A glutamate on an acidic helix sat at the centre of this site on DNA polymerase subunit beta from the Terrabacteria group. Beside it lay a hydrophobic isoleucine and leucine, with a lysine and an arginine farther out. The binder was an antibody Fv, and its variants were ranked one after another against the best design so far. All structures and binding outcomes here were computed predictions, and none came from an assay.

The target, possibly a single domain of the protein: MQDIQPVKTQIPIDYKKIIEFCQRWQIAELALFGSVLRDDFQLDSSDIDVLVVFADEVKNTIEDLLDMEDELKTIFGRDVDLVERRIIEQSRNYLRRQAILNSAKAIYATP

The starting design: VH: QITLKESGPTLVKPTQTLTLTCTVSGFSLTDANVHWIRQPPGKALEWLGVISRRGKKRYNAAFMSRLTITKDNSKNQVVLTMNNMDPVDTATYYCARFTKEVPGMDYWGQGTLVTVSS VL: DIQMTQSPSSLSASVGDRVTITCKASQDIEYYLAWYQQKPGKAPKLLIYDASKRYTGVPDRFSGSGYGTDFTFTISSLQPEDIATYFCQQSYDTPLTFGQGTKLEIK

Predicted structure:
Amino acid sequence: MQDIQPVKTQIPIDYKKIIEFCQRWQIAELALFGSVLRDDFQLDSSDIDVLVVFADEVKNTIEDLLDMEDELKTIFGRDVDLVERRIIEQSRNYLRRQAILNSAKAIYATP
Amino acid sequence: QITLKESGPTLVKPTQTLTLTCTVSGFSLTDANVHWIRQPPGKALEWLGVISRRGKKRYNAAFMSRLTITKDNSKNQVVLTMNNMDPVDTATYYCARFTKEVPGMDYWGQGTLVTVSS
Amino acid sequence: DIQMTQSPSSLSASVGDRVTITCKASQDIEYYLAWYQQKPGKAPKLLIYDASKRYTGVPDRFSGSGYGTDFTFTISSLQPEDIATYFCQQSYDTPLTFGQGTKLEIK
């Protein structure tokens, strides 16, 4: 069920809060990408880049996504840019798509 | 009894900053997201941005460099600020409520026409 | 950005006619689509959300259908008070985008 592997990040991760958040929003996978995984992360200014996959047939609105970003801001203690994997996979920006999908590290996944 | 009302100047000179206030009633700004949308005369609606119930903001990239949305929950006010106005920004400006129970803009303000002319 | 293309841009019909308006998205937006009615000088009114669900108080002559990229809005029996501009709006991704509108007139 909680197939979460520790990921080396530039900030501490509250995995209990992440698990509770993902279960409540029916998230199948939550991953980090971008500077939080690299040495160029700025502790005083950088946002957290988050990539999500929802469980099958879960319906979300823009309001749902904004609510999720607000909750994640509380969990991480800083601004969060939440992106759905399905949107990235449809992106015509090939280089950005490959960079995100190849670098993302899951911190929550369902079996 | 849910209402939104836009207020502010109706005439702005090019390069000036526009400030519009959306005053809401019948719901709390801590319970809903508020969007700003504009409609140039005779043209399609353009989404400008949103401020969430918790203050998270998202802007249309086309306007992001000159657009700011803020709110004051205790005053029931959402404020749009748009810098460096140009005659092409002449439009009716609306604020609207969007909810997850009915994913659509179910309540709109009456709109305010802002004319940008030299 | 996701482009929403409506057709026709205008149409004229008689009272009692069945009216159909289409909206095409430039990419798959699943069912994240709403339809609005806007009368001259007034703010839009929500008619349909989630592609096919009528908003509270909307008469049952208004309906919507579609999934993915192709959406249809229908007025089953046109009434005189239905003179307005109708447009679709996607909420799949930001920026939220609207169709250009379809102006509906009574013959």
């Amino acid at each position: 069920m909680q197939d979460i592997q520790p990921v080396k990040t530039q900030i501490p991760i509250d995995y209990k809060k992440i698990i509770e958040f993902c279960q409540r929003w029916q998230i199948a996978e939550l991953a980090l990408f971008g500077s939080v995984l690299r040495d160029d992360f700025q502790l005083d200014s950088s946002d957290i880049d988050v990539l999500v996959v929802f469980a099958d047939e879960v319906k979300n609105t823009i309001e749902d996504l904004l609510d999720m970003e607000d909750e994640l801001k509380t969990i991480f203690g800083r601004d969060v840019d939440l992106v759905e994997r399905r949107i990235i996979e449809q992106s015509r920006n090939y280089l950005r798509r490959q960079a995100i999908l190849n670098s993302a590290k899951a911190i929550y996944a369902t079996p | 009894q849910i209402t939104l009302k836009e207020s502010g100047p109706t005439l702005v000179k090019p390069t000036q900053t526009l400030t519009l206030t959306c005053t809401v009633s019948g719901f709390s700004l801590t319970d809903a997201n508020v969007h700003w949308i504009r409609q140039p005369p005779g043209k399609a609606l353009e989404w400008l941005g949103v401020i969430s119930r918790r203050g998270k903001k998202r802007y249309n990239a086309a306007f992001m460099s000159r657009l700011t949305i803020t709110k004051d929950n205790s005053k029931n006010q959402v404020v749009l600020t748009m810098n460096n106005m140009d005659p092409v920004d002449t439009a009716t400006y609306y604020c609207a409520r969007f909810t997850k129970e009915v994913p659509g803009m179910d309540y709109w303000g009456q709109g305010t026409l802002v004319t940008v002319s030299s | 950005d996701i482009q929403m293309t409506q057709s026709p841009s205008s149409l004229s019909a008689s009272v009692g006619d069945r009216v159909t308006i289409t909206c095409k998205a430039s990419q798959d937006i699943e069912y994240y689509l709403a339809w609005y009615q806007q009368k001259p000088g007034k703010a839009p009114k929500l008619l349909i959300y989630d592609a096919s669900k009528r908003y509270t108080g909307v008469p049952d002559r208004f309906s919507g259908s579609g999934y993915g990229t192709d959406f249809t809005f229908t007025i089953s029996s046109l009434q005189p008070e239905d003179i307005a501009t109708y447009f679709c709006q996607q909420s799949y991704d930001t920026p939220l985008t609207f169709g250009q509108g379809t102006k509906l007139e009574i013959k």

Numbering runs sequentially along each chain, without an antibody numbering scheme. Binder residues are marked heavy or light, and all others belong to the target. At the start, the heavy chain faced the central Glu63 and its helix neighbours Asp64, Leu66, Asp67, Glu69 and Asp70. The light chain covered the loop at Lys59 and Asn60, nearby Ile62, and a second helix bearing Arg86, Ile87 and Gln90.

## Variant 1

Swapped into the starting design, heavy R54F and light S91A boosted predicted binding. In CDR-H2, heavy Arg54 had rested against Asp70, whereas the phenylalanine ring covered both Asp67 and Asp70. Light residue 91, in CDR-L3, only grazed Ile62 before and after. Glu63 gained a hydrogen bond from heavy Asn33 and lost two from the CDR-H3 backbone. Broader packing may have helped, but the substitutions were not tested separately. Both were carried forward.

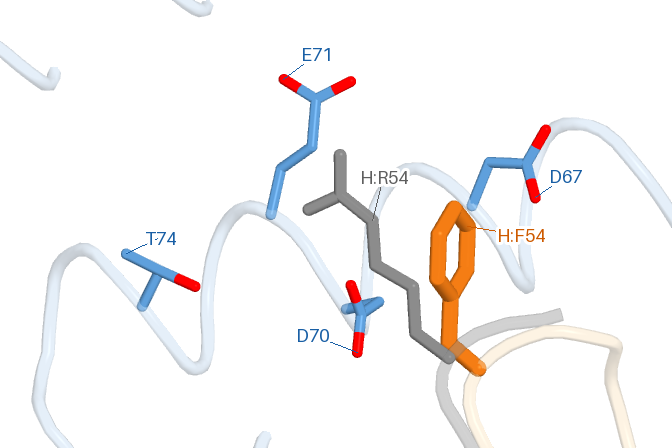
Heavy R54F near target Asp67 and Asp70, with the old side chain gray, the new one orange and target residues blue. Only one of the repeated predictions is pictured each time, with dashes for its possible hydrogen bonds; the text goes by what most predictions agree on, which may be fewer bonds.

## Variant 2

The heavy H35N and light Y32W variant was predicted to be far less able to bind. Heavy His35 had lain at the edge of Glu63, while light Tyr32, in CDR-L1, had packed against Asn60 and hydrogen-bonded to its backbone. No reliable pose emerged, so new contacts could not explain the loss. The pair was dropped.

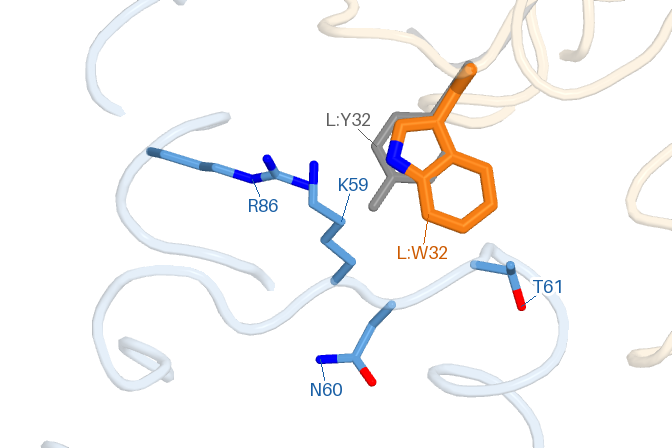
Light Y32W laid onto the earlier pose, near target Lys59, Asn60, Thr61 and Arg86.

## Variant 3

With heavy N33W, the binder was predicted to bind far more tightly. This CDR-H1 asparagine had contacted only Glu63. Tryptophan lay across both Glu63 and Asp67 and hydrogen-bonded to the Glu63 backbone. An indole offers a broad flat face and an NH donor, which probably suited two residues one helical turn apart. Heavy Lys56 also gained packing against Leu66, and heavy Phe98 against Thr61. The substitution was kept.

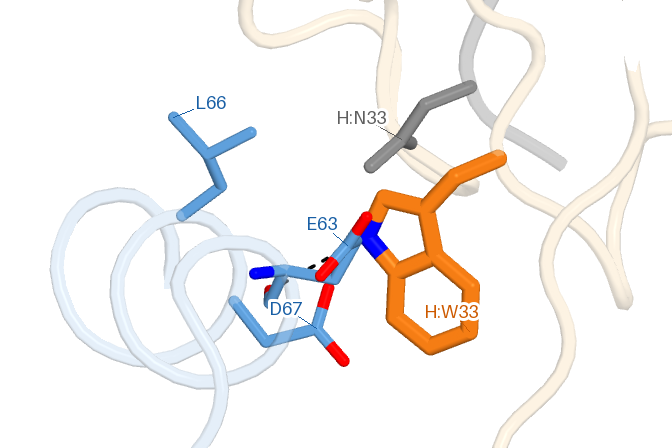
Heavy N33W beside target Glu63, Leu66 and Asp67.

## Variant 4

Introduced into the best design so far, light E30L and Y31H impaired computed binding. In CDR-L1, light Glu30 had formed a salt bridge with Arg86, and light Tyr31 had leaned on Lys59. Neither replacement held a steady contact, and a backbone hydrogen bond from light Asp28 to Gln90 disappeared. Leucine cannot pair with a positive charge, though any of these losses could have mattered. Neither substitution was retained.

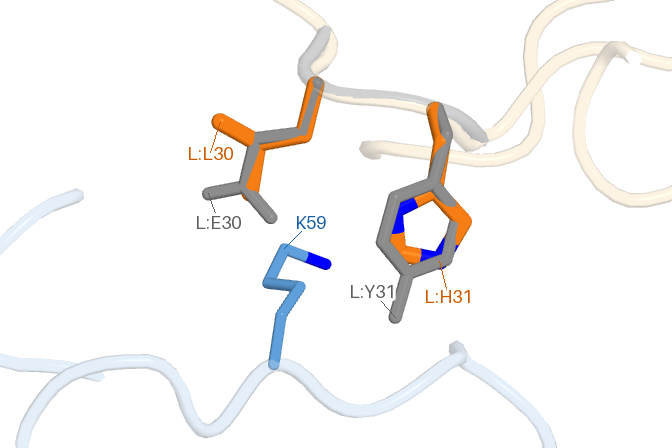
Light E30L and Y31H near target Lys59, with the old binder laid onto the new pose.

## Variant 5

Heavy S52E with light Y32R was expected to leave the binder much less able to bind. Heavy Ser52, in CDR-H2, had nestled against Leu66, and light Tyr32 had engaged Lys59 and the Asn60 backbone. The variant could not be placed with confidence and was set aside. Repulsion was plausible at either position, since glutamate was introduced near the acidic helix and arginine near Lys59.

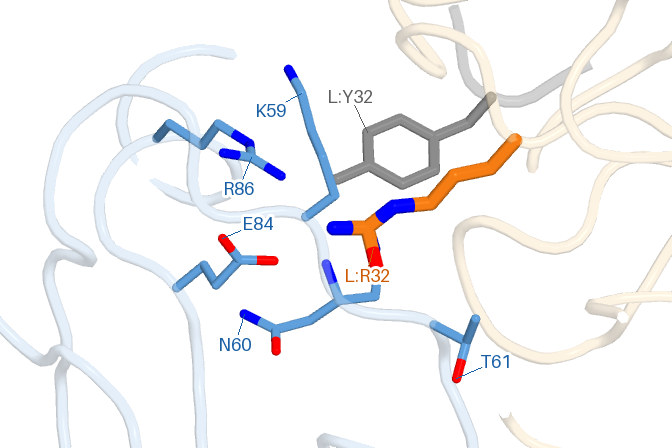
Light Y32R near target Lys59, Asn60, Thr61, Glu84 and Arg86.

## Variant 6

With heavy F54G and light D93S, the modelled binder bound about as tightly as before. Glycine gave up the ring's packing on Asp67 and Asp70, and the CDR-L3 serine only brushed Ile62 and Ile87, where aspartate had packed against Ile87. A new salt bridge from heavy Lys56 to Asp81 may have compensated. Neither original side chain seemed indispensable, but both stayed.

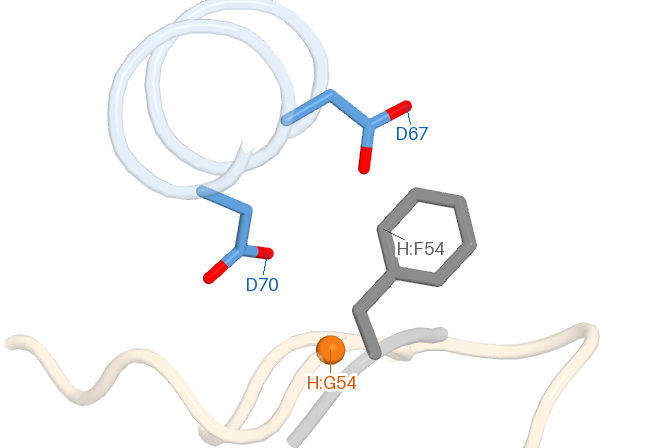
Heavy F54G beside target Asp67 and Asp70.

## Variant 7

Placed in the best design so far, heavy P103T and light A91I weakened predicted binding. Heavy Pro103, in CDR-H3, had scarcely reached Thr61, and light Ala91 had scarcely reached Ile62. Both new side chains packed against Thr61, so the contacts alone did not explain the decline. Added contact need not mean a better fit, and the pair was discarded.

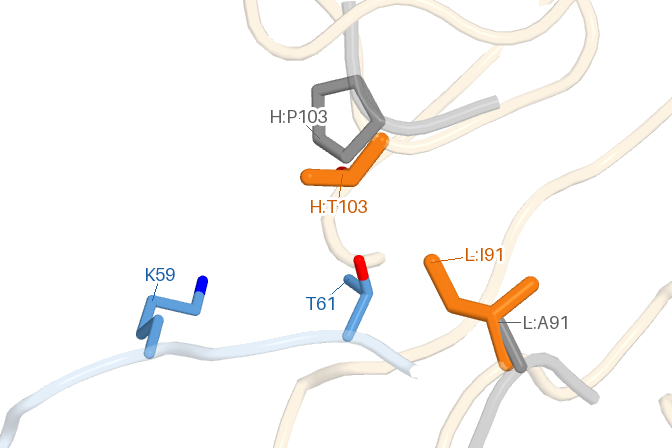
Heavy P103T and light A91I near target Lys59 and Thr61.

## Variant 8

The light Y31F and Y32F variant was predicted to be about as able to bind. Light Phe31 still rested on Lys59. Light Phe32, lacking a hydroxyl, lost the hydrogen bond to the Asn60 backbone but lay against Lys59, Asn60 and Thr61. Ring packing apparently sufficed along this loop. The tyrosines remained in place.

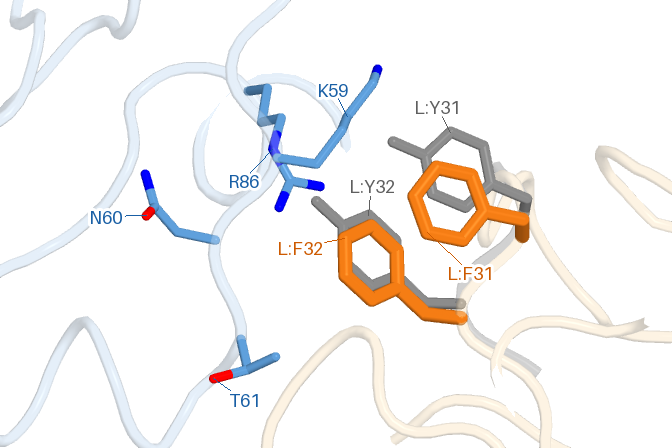
Light Y31F and Y32F near target Lys59, Asn60, Thr61 and Arg86.

## Variant 9

With heavy K100N and P103W, the binder was computed to bind far less tightly. Both CDR-H3 residues had made only glancing contacts, heavy Lys100 with Trp25, Asp64 and Asp67, and heavy Pro103 with Thr61. Removing a positive charge near acids could have hurt, as could exchanging a loop-stiffening proline for a bulky ring. Without a dependable pose, the cause stayed open. Neither was kept.

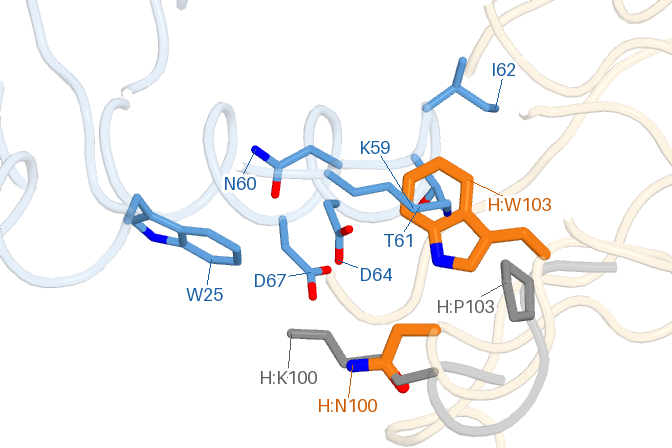
Heavy K100N and P103W laid onto the earlier pose, near target Trp25, Thr61, Asp64 and Asp67.

## Variant 10

Swapped into the best design so far, heavy W33H and light T94F greatly impaired predicted binding. Histidine preserved the contacts with Glu63 but packed on Leu66 in place of Asp67. Light Phe94, in CDR-L3, kept threonine's contact with Ile62 and also reached Leu66. Meanwhile heavy Phe54 left Asp67, and heavy Lys56 lost its Leu66 packing and Glu69 salt bridge. Despite new contacts with Asp81 and Leu82, the pair may have unsettled the fit of CDR-H2 along the helix. It was dropped.

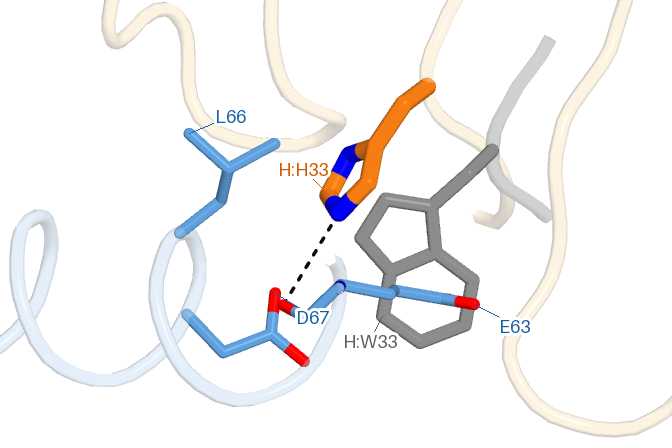
Heavy W33H beside target Glu63, Leu66 and Asp67.

## Variant 11

The heavy W33Y and light E30S variant was expected to be less able to bind. Tyrosine still covered Glu63 and Asp67, with a hydrogen bond to Asp67 replacing the one to the Glu63 backbone. Light Ser30 lost the Arg86 salt bridge, and light Asp28 again lost its bond to Gln90. The resemblance to variant 4 cast suspicion on the light substitution without isolating it. Neither was adopted.

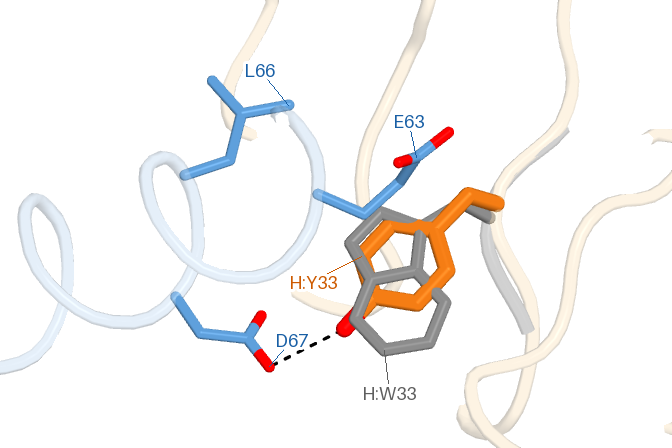
Heavy W33Y beside target Glu63, Leu66 and Asp67.

## Variant 12

With heavy S52H alone, the binder was predicted to bind far less tightly. Serine had fitted against Leu66, whereas histidine yielded no trustworthy pose. Here the loss belonged to one substitution, and a reasonable inference was that the space beside the helix could not accommodate a ring. Serine stayed.

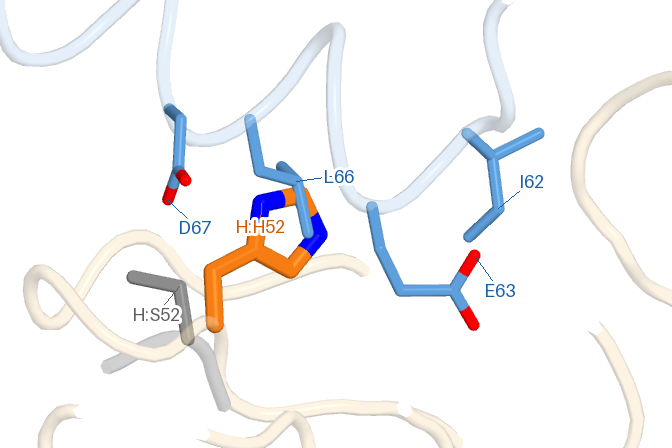
Heavy S52H laid onto the earlier pose, near target Ile62, Glu63, Leu66 and Asp67.

## Variant 13

Added to the best design so far, heavy F98V and light A91R strengthened computed binding. In CDR-H3, heavy Phe98 had packed against Thr61 and Glu63, and valine retained only the Glu63 contact. Light Arg91 formed a salt bridge with Glu63, where alanine had merely skimmed Ile62. An acid enclosed by an interface generally benefits from a positive partner, and the smaller valine may have made room for one. Both were carried forward, with their separate contributions unknown.

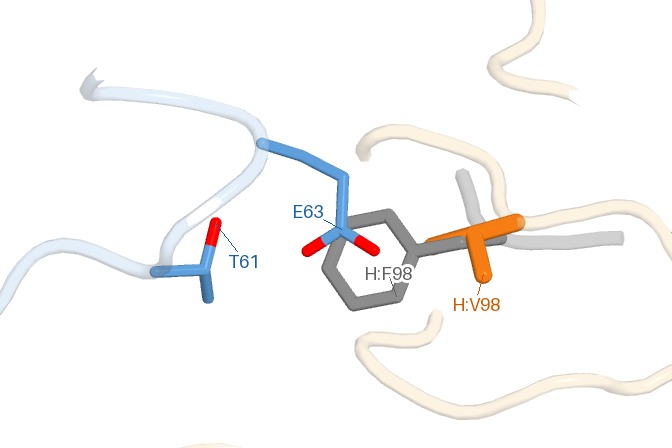
Heavy F98V beside target Thr61 and Glu63.

## Variant 14

Heavy S52E with light D28S was predicted to leave the binder far less able to bind. Heavy Ser52 had packed on Leu66 and hydrogen-bonded to Asp70, but glutamate put a negative charge close to Asp67 and Asp70. Heavy Phe54 came off Asp70, and hydrogen bonds to Val80 and Gln90 were lost. Light residue 28 hardly touched Gln90 in either form, making repulsion at the helix the likelier cause. The pair was rejected.

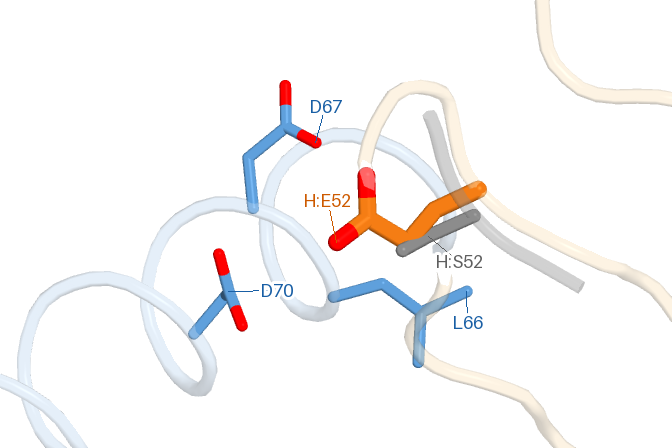
Heavy S52E beside target Leu66, Asp67 and Asp70.

## Variant 15

With light Y92M and L96V, the modelled binder held on about as tightly. In CDR-L3, light Tyr92 had hydrogen-bonded to Arg86 and Gln90 and packed against Arg86 and Ile87. Methionine kept only the Arg86 packing, while light Val96 largely withdrew from leucine's contact with Ile62. The lost contacts apparently contributed little on balance. The design was left unchanged.

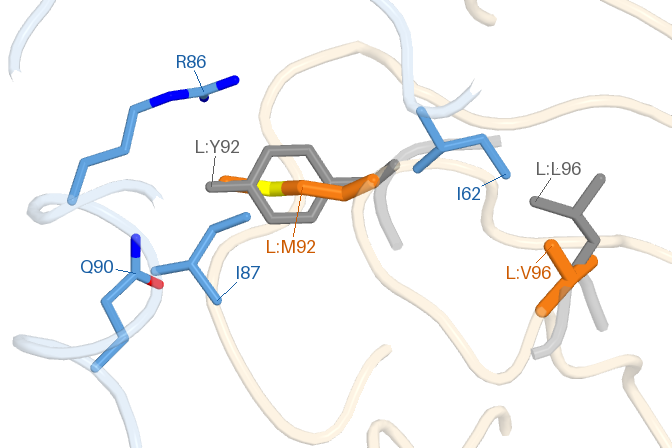
Light Y92M and L96V near target Ile62, Arg86, Ile87 and Gln90.

## Variant 16

Introduced into the best design so far, heavy G55D left predicted binding essentially unaltered. This CDR-H2 glycine had only grazed Asp70, and aspartate made no lasting contact. The added acid was probably tolerated because it stayed clear of the helix. It was not carried forward.

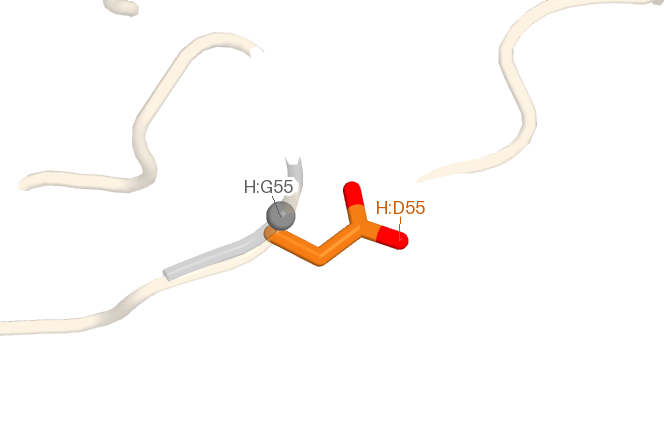
Heavy G55D, with no target residue close enough to be drawn.

## Variant 17

The heavy W33Y variant was computed to be about as able to bind. Tyrosine again spanned Glu63 and Asp67, exchanging the Glu63 backbone hydrogen bond for one to Asp67, and heavy Lys100 gained a salt bridge with Asp67. Either large aromatic seemed to serve. This pointed further toward light E30S as the liability in variant 11, although the surrounding design had since changed. Tryptophan was retained.

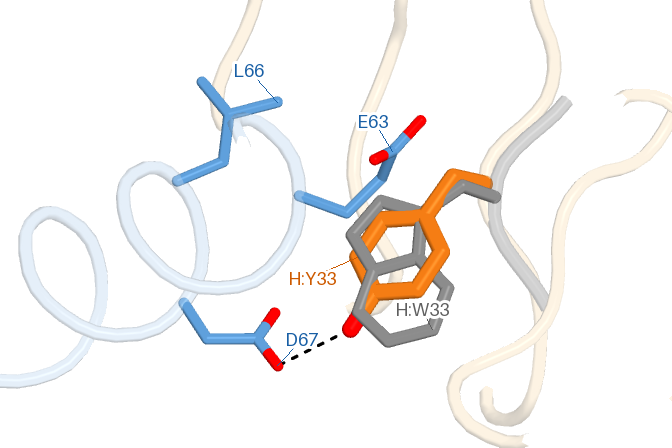
Heavy W33Y near target Glu63, Leu66 and Asp67.

## Variant 18

With heavy S52G and light Y31D, the binder was predicted to bind more tightly. Glycine surrendered serine's hydrogen bond to Asp70 and most of its Leu66 contact. However, heavy Trp33 now reached Leu66 and the heavy Lys56 backbone bonded to Asp70, suggesting a closer approach to the helix. Light Asp31 replaced tyrosine's packing on Lys59 with a salt bridge. That lysine also gained packing from light Tyr32 and lost a bridge to light Glu30. Either substitution could have supplied the gain, and both were kept.

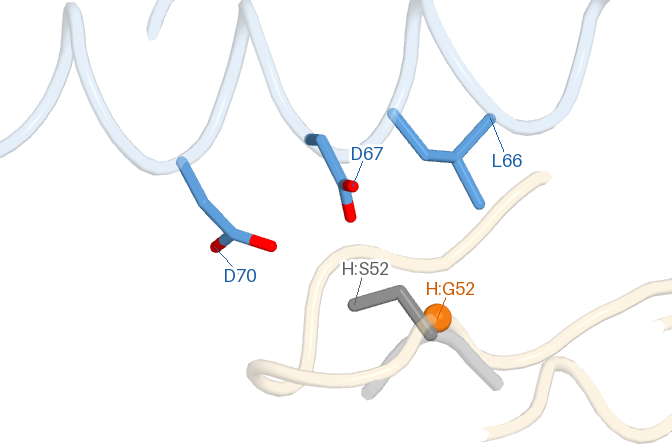
Heavy S52G beside target Leu66, Asp67 and Asp70.

## The final design

Variant 18 was the best overall, with a confidently modelled interface and far better predicted binding than the start. It carried heavy N33W, S52G, R54F and F98V, with light Y31D and S91R.

The final sequence: VH: QITLKESGPTLVKPTQTLTLTCTVSGFSLTDAWVHWIRQPPGKALEWLGVIGRFGKKRYNAAFMSRLTITKDNSKNQVVLTMNNMDPVDTATYYCARVTKEVPGMDYWGQGTLVTVSS VL: DIQMTQSPSSLSASVGDRVTITCKASQDIEDYLAWYQQKPGKAPKLLIYDASKRYTGVPDRFSGSGYGTDFTFTISSLQPEDIATYFCQQRYDTPLTFGQGTKLEIK

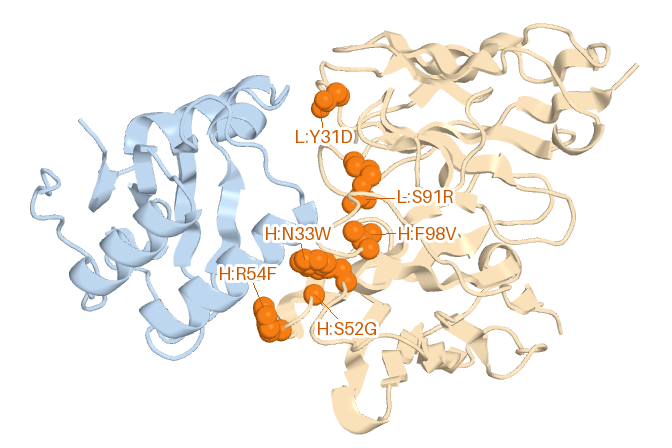
The whole final complex, with the target pale blue, the binder pale orange and side chains that differ from the start as orange spheres.

## What the target wanted

The predictions most clearly favored a large aromatic with a hydrogen-bond donor at heavy 33, either tryptophan or tyrosine, lying across Glu63 and Asp67. Beside it they favored glycine or serine at heavy 52. Positive charges met the target's acids: light Arg91, introduced with heavy Val98, paired with Glu63, while heavy Lys100, Arg53, Arg58 and Lys56 paired with target Asp64, Asp67, Glu69 and Asp81, respectively. None of those pairings was tested alone. On the basic flank, the favored design set light Glu30 against Arg86, light Asp31 against Lys59, and a ring at light 32, where tyrosine and phenylalanine both served.

The predictions disfavored bulk or negative charge at heavy 52 and, less certainly, loss of the acid at light 30. Tryptophan or arginine at light 32, replacements for heavy Pro103, and histidine at heavy 33 also fared poorly, though only in paired substitutions. Heavy 54 and 55 and light 92, 93 and 96 appeared more forgiving.